Designing a nanobody against the copper chaperone CopZ

Our target is the copper chaperone CopZ from Bacillota, with this sequence: MEKQTFIVEGMSCNHCKNAVETAVGALPGVKTAEVDLAAKQLTVEFDASILSIARIKSAIEEQGYDVA

Our starting nanobody, numbered sequentially along the chain rather than by an antibody scheme, is: EVQLVESGGGLVQAGGSLRLFCAASGFTVSDYLMAWLRQAPGKRREWVAIIHDVGEIDYAKSVKDRFTISRDNAKNTVSLQMNSLKPEDTAIYFCAKHSHDGGLPRLSWGQGTQVTVSS

Here is the predicted structure of the unmutated complex.
Amino acid sequence: MEKQTFIVEGMSCNHCKNAVETAVGALPGVKTAEVDLAAKQLTVEFDASILSIARIKSAIEEQGYDVA
Amino acid sequence: EVQLVESGGGLVQAGGSLRLFCAASGFTVSDYLMAWLRQAPGKRREWVAIIHDVGEIDYAKSVKDRFTISRDNAKNTVSLQMNSLKPEDTAIYFCAKHSHDGGLPRLSWGQGTQVTVSS
Repeated sequence: MEKQTFIVEGMSCNHCKNAVETAVGALPGVKTAEVDLAAKQLTVEFDASILSIARIKSAIEEQGYDVA
Repeated sequence: EVQLVESGGGLVQAGGSLRLFCAASGFTVSDYLMAWLRQAPGKRREWVAIIHDVGEIDYAKSVKDRFTISRDNAKNTVSLQMNSLKPEDTAIYFCAKHSHDGGLPRLSWGQGTQVTVSS
């Protein structure tokens, strides 16, 4: 189980937070997903044996946000 | 004990309509962010509709103006009205609860209900 923080540009509102948390939380292997809007960060706890960082980044970008 | 039970799925012709229901127990649906997710064969699970505890609603671009999420607090249920259905809407649909207790944000969902849209 790994914990990774992503810097996510363009998240400015609760709609952004809801969409990103739900999209990432739906990925297989994700245990928790929490957005901090003020910090523009997503923190994900996930099983690295079945889910890659690249896959998490892809899910965020599909919601319309850039990952730094 | 938290339980989410989806129902209302079935086989429907393209252009048709279907209404899904999510019966919740062990919690009050209006206190949480609730979502409908779907998973098509060979694809990842994706959200299609979100209803926040304060009443904010979001739809995925692919279903906007065709799907409507709602909740019935008296029955403790969440519903998804699906209109103008397309074959690409074929999927298992899951009712999901997003909880944030003690800094442990989790998304959990039920067993799902199958929706099949034929041409």

Every structure and every effect on binding here is inferred by computation, and none is measured.

We begin with two substitutions in the nanobody's CDR2, I50->T and E56->D. The variant ranks worse than the start, which remains our incumbent, the best design so far. A hydrophobic side chain becomes polar and an acidic one gets shorter, but neither design can be placed reliably on CopZ, so contacts cannot explain the result.

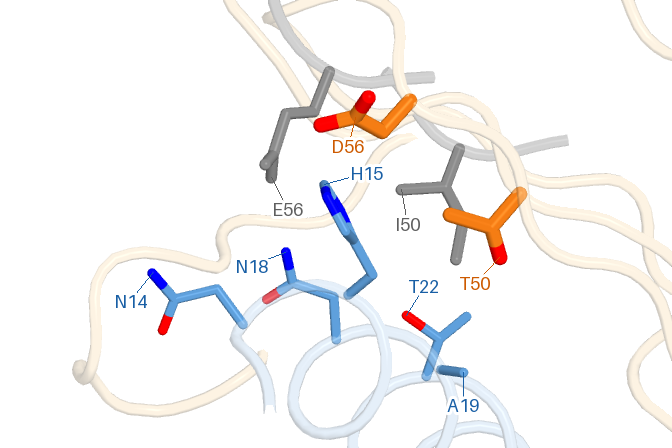
I50->T and E56->D, with old side chains in gray, new ones in orange, and target N14, H15, N18, A19 and T22 in blue. The close-ups each come from a single predicted structure, whose polar contacts are dashed; only those that persist from model to model count as bonds in the text.

In CDR3, H98->Y also ranks worse than the start. Tyrosine offers a larger aromatic ring, but with the binding arrangement still uncertain, we cannot say what that ring meets.

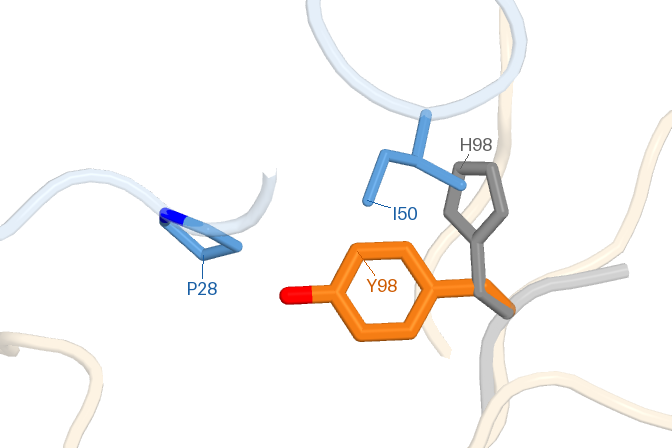
H98->Y with target P28 and I50, the old binder superimposed on the new pose.

Back in CDR2, I50->Q is predicted to bind worse. Again we have no dependable geometry. Both variants with a polar residue at position 50 have fallen behind, which hints at a preference for a hydrophobic side chain.

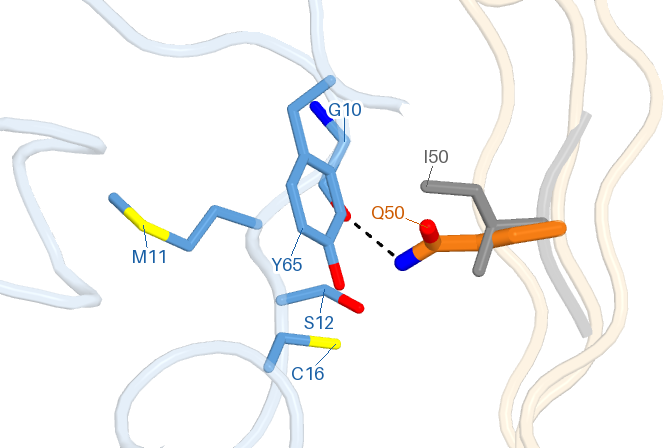
I50->Q with target G10, M11, S12, C16 and Y65, the old binder superimposed on the new pose.

With H100->N, in CDR3, the ranking is essentially unchanged. The asparagine finds no consistent partner on the target, and we keep the starting design.

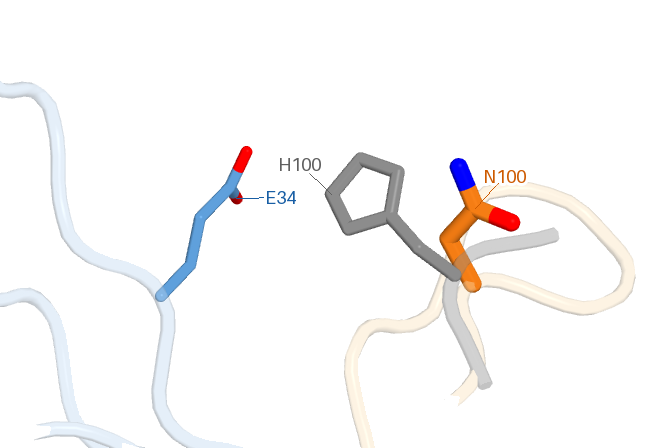
H100->N, shown with target E34.

Further along CDR3 comes L104->K, which ranks better and becomes the incumbent. Where the leucine design had no reliable placement, we now see lysine resting against target T32, on a strand. It also lies near the positive charge of target K3, so the contacts offer no simple electrostatic explanation. Perhaps lysine suits a partly exposed site, packing with its hydrocarbon stem while its charged tip stays in water.

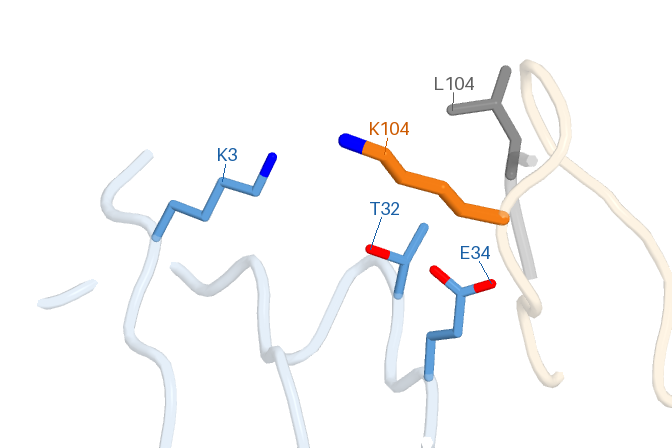
L104->K among target K3, T32 and E34.

On that background we pair H52->F in CDR2 with L107->T in CDR3, and the variant ranks far worse. In the incumbent, H52 only grazes target N18, whereas L107 lies against target T22, G25 and A26. After the substitutions, the complex is no longer modelled with confidence. Threonine is shorter and more polar than leucine and may cover that helical patch poorly, though the phenylalanine could share the blame.

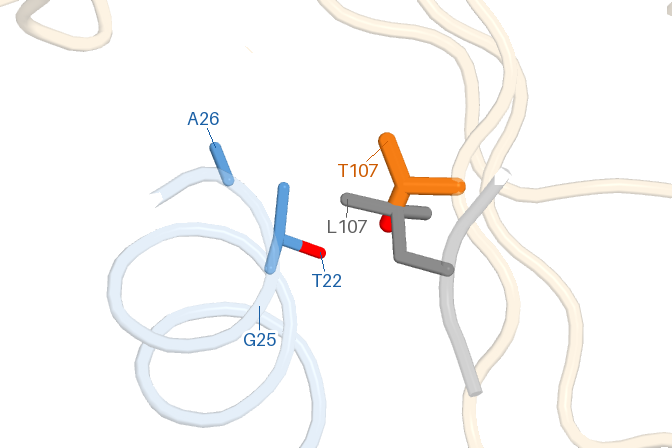
L107->T beside target T22, G25 and A26.

Next is R106->P in CDR3, predicted to bind far worse. The arginine merely brushes target K31 and T32, yet with proline the nanobody has no dependable placement. Such light contacts hardly explain so large a loss. The cause may lie in the backbone, since proline removes an amide hydrogen and restricts the shapes the loop can take.

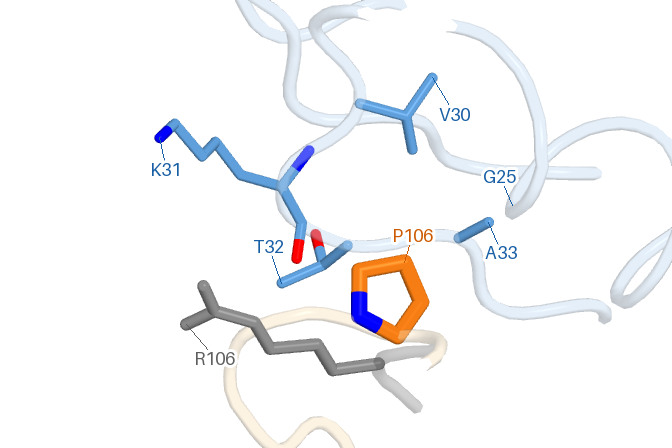
R106->P with target G25, V30, K31, T32 and A33.

Now take H52->D in CDR2. This variant ranks better, and we carry D52 forward alongside K104. Histidine only just reached target N18, while aspartate forms hydrogen bonds with both N14 and N18 on the target helix. A compact carboxylate is a good acceptor for asparagine's amide hydrogens, which plausibly accounts for the gain.

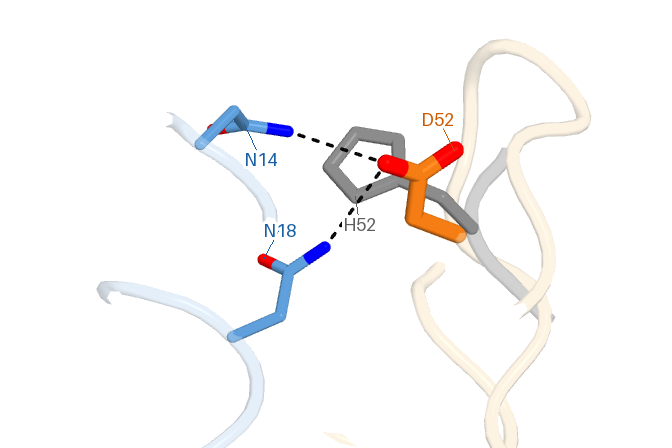
H52->D with target N14 and N18.

We then combine E56->D in CDR2 with H98->R in CDR3. The pair ranks far better, and both substitutions enter the incumbent. At position 56, a hydrogen bond to target H15 gives way to packing against the same residue. At position 98, histidine lay against target E21 and hydrogen-bonded to T22, while arginine forms a salt bridge with target E21 and a hydrogen bond with N18, despite the positive target K17 nearby. The new charge pair is an appealing explanation, but the substitutions arrive together, and we cannot credit either alone.

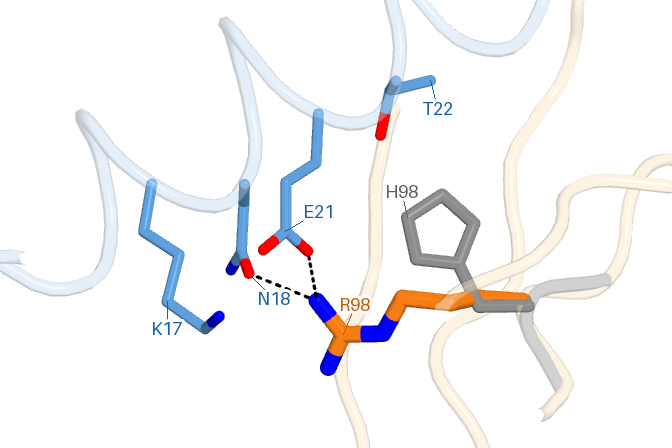
H98->R among target K17, N18, E21 and T22.

Staying with position 56, D56->T ranks worse than this new incumbent. Threonine sits against target H15 just as aspartate does, but nearby, binder D52 loses its hydrogen bond to target N14. The aspartate may therefore help hold CDR2 in a position that serves its neighbours.

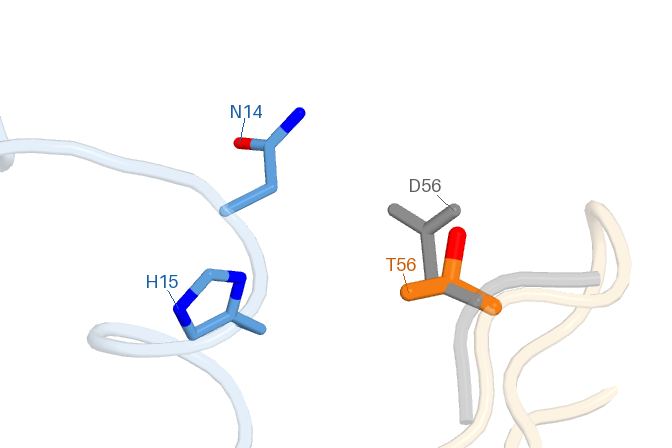
D56->T beside target N14 and H15.

Two CDR3 substitutions come together in R98->H and R106->W, and predicted binding is far worse. Histidine returns to packing against target E21 and hydrogen-bonding to T22, giving up the salt bridge and the bond to target N18. Tryptophan at 106 leans on target T32, where arginine leaned on K31, and binder P105 loses contact with target E21. This fits an important role for R98, although once again a second substitution clouds the comparison.

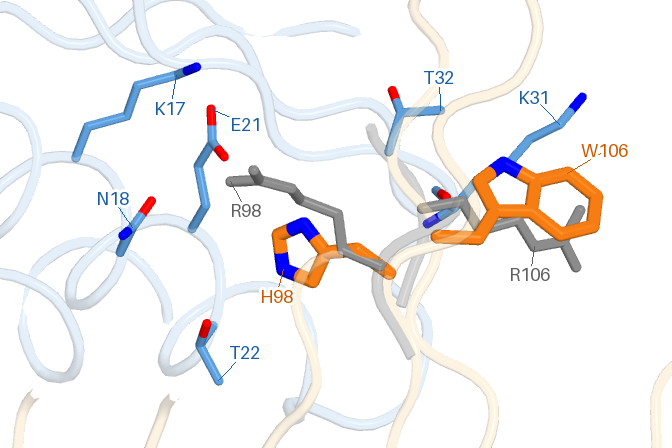
R98->H and R106->W with target K17, N18, E21, T22, K31 and T32.

What about I50->L in CDR2? It ranks worse. Isoleucine touches both N18 and T22, a turn apart on the target helix, while leucine keeps only N18. The two side chains are equal in size and both hydrophobic, so the difference probably comes from where they branch and how that shape fits the helix.

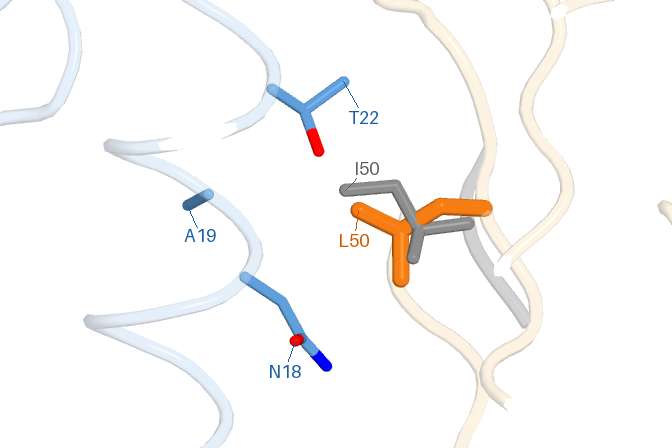
I50->L with target N18, A19 and T22.

Returning to CDR3, H100->Y ranks about level with the incumbent, which stays. Neither ring makes a lasting contact with CopZ. Together with the earlier asparagine, this suggests that position 100 contributes little to the interface.

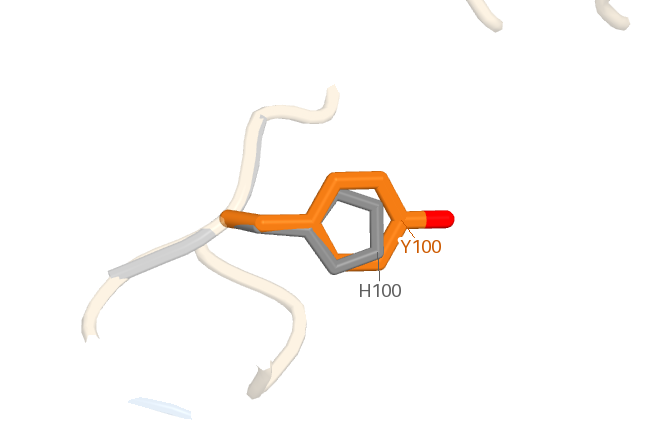
H100->Y, with no target residue near enough to be drawn.

In the same loop, P105->F is predicted to bind far worse. Proline nestles against target E21, A33 and E34, and its backbone hydrogen-bonds to the backbone of A33. Phenylalanine retains that bond and the contacts with E21 and E34, but loses the packing against A33. Elsewhere, binder R45 gains packing against target A26 and binder K104 gains a salt bridge to target E45, without rescuing the variant. Proline's compact ring may both fit the strand and hold the loop in shape.

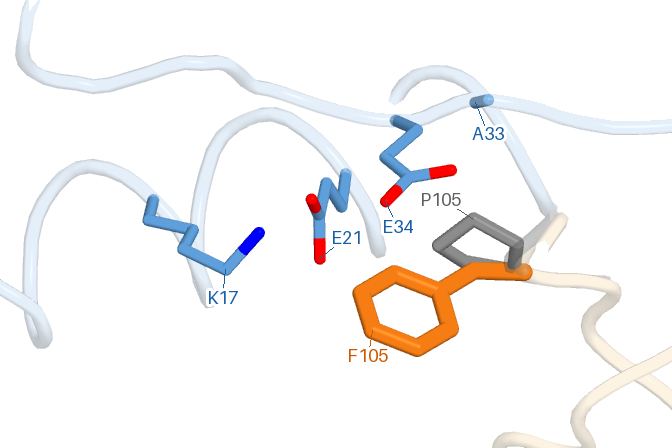
P105->F among target K17, E21, A33 and E34.

Over in CDR1, A35->S ranks worse. Either side chain only skims target T22, so the local contact explains little. Further away, binder D58 loses its hydrogen bond and packing with target H15, while binder R44 comes to rest against target R55. One reading is that the added hydroxyl alters how the whole nanobody sits.

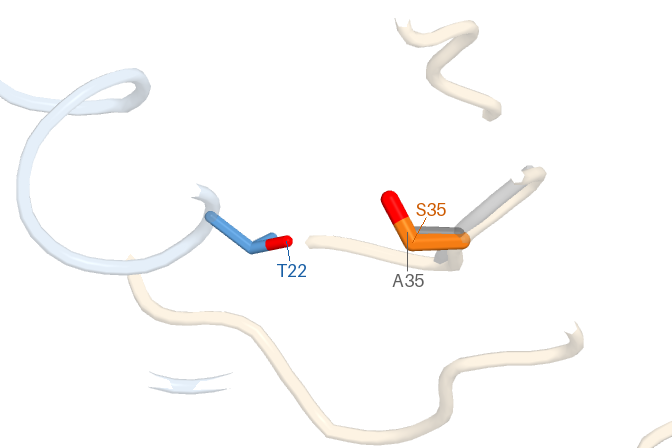
A35->S beside target T22.

Now consider K104->F with R106->A, both in CDR3. This variant ranks far worse. Position 104 shifts its packing from target T32 to K31, while position 106 shifts from K31 to T32 and adds a backbone hydrogen bond with K31. Meanwhile, binder P105 loses its contact with target E21 and its backbone bond to A33, and binder W47 loses its hydrogen bond to the backbone of target A19. The loop seems to have slipped along the strand, though we cannot tell which substitution is responsible.

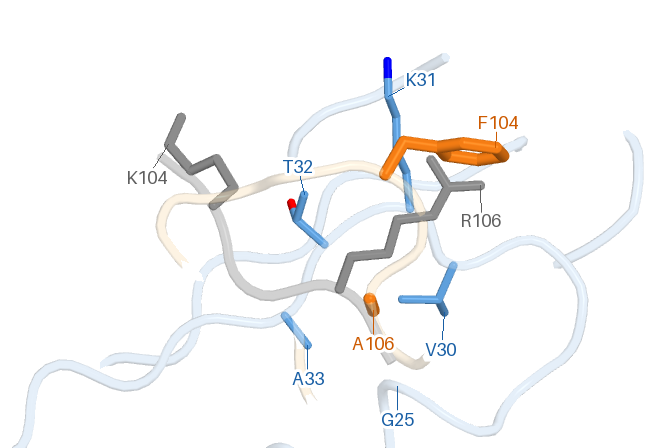
K104->F and R106->A with target G25, V30, K31, T32 and A33, the old binder superimposed on the new pose.

Another CDR3 substitution, P105->I, ranks far worse than the incumbent. Like phenylalanine, isoleucine keeps the backbone bond to target A33 and the contacts with E21 and E34, but no longer packs against A33. Again binder R45 settles against target A26 and binder K104 forms a salt bridge with target E45, this time packing against it too. An aromatic and a branched side chain fare alike, which suggests that proline's particular shape and rigidity matter more than hydrophobic bulk.

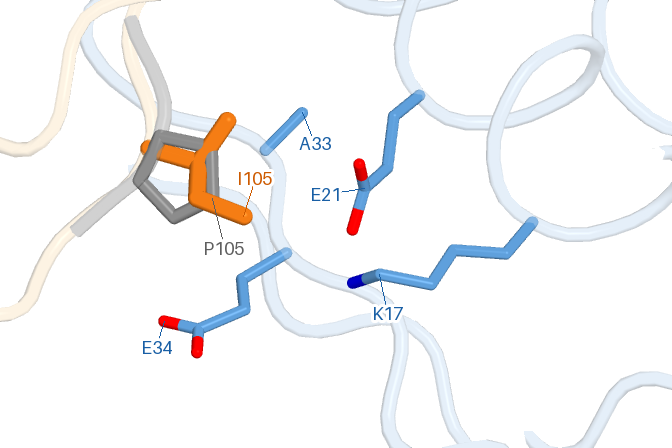
P105->I among target K17, E21, A33 and E34.

The best design overall carries H52->D, E56->D, H98->R and L104->K. It ranks far better than the start, and its interface is modelled with confidence. Here is its sequence: EVQLVESGGGLVQAGGSLRLFCAASGFTVSDYLMAWLRQAPGKRREWVAIIDDVGDIDYAKSVKDRFTISRDNAKNTVSLQMNSLKPEDTAIYFCAKRSHDGGKPRLSWGQGTQVTVSS

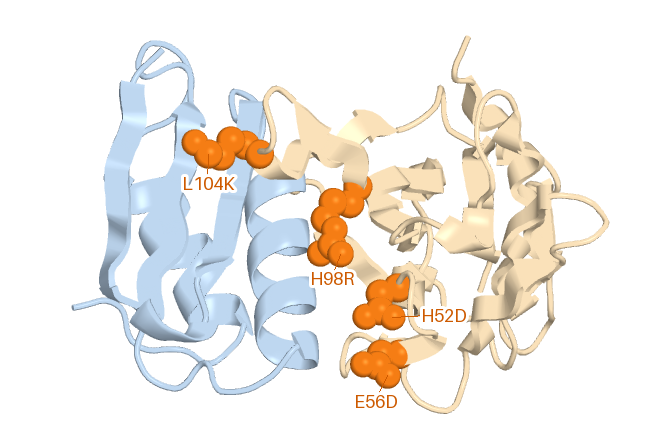
The whole final complex, with the target in pale blue, the binder in pale orange, and the side chains that differ from the start as orange spheres.

So what does CopZ want from a binder? Along the helix that begins near target N14, the predictions favor well-placed polar partners. Binder D52 hydrogen-bonds to target N14 and N18, binder D56 and D58 meet target H15, and the long, positive R98 reaches target N18 and E21, although its contribution is never isolated. Around target T22 through A26, they favor hydrophobic cover from binder I50 and, less certainly, L107. The framework also takes part in the model, with binder W47, W109 and R45 against that helix and binder R44 engaging target S58 and E62, but no variant tests those positions.

Along the target strand from K31 to E34, the predictions favor proline at binder position 105, flanked by the long, positively charged K104 and R106. They argue against bulkier residues at 105, proline at 106, a polar or differently branched side chain at 50, threonine at 56 and serine at 35, while position 100 tolerates both replacements tried. They also warn against trading away that close fit for a new contact elsewhere, since even variants that gain a salt bridge can be predicted to bind far worse.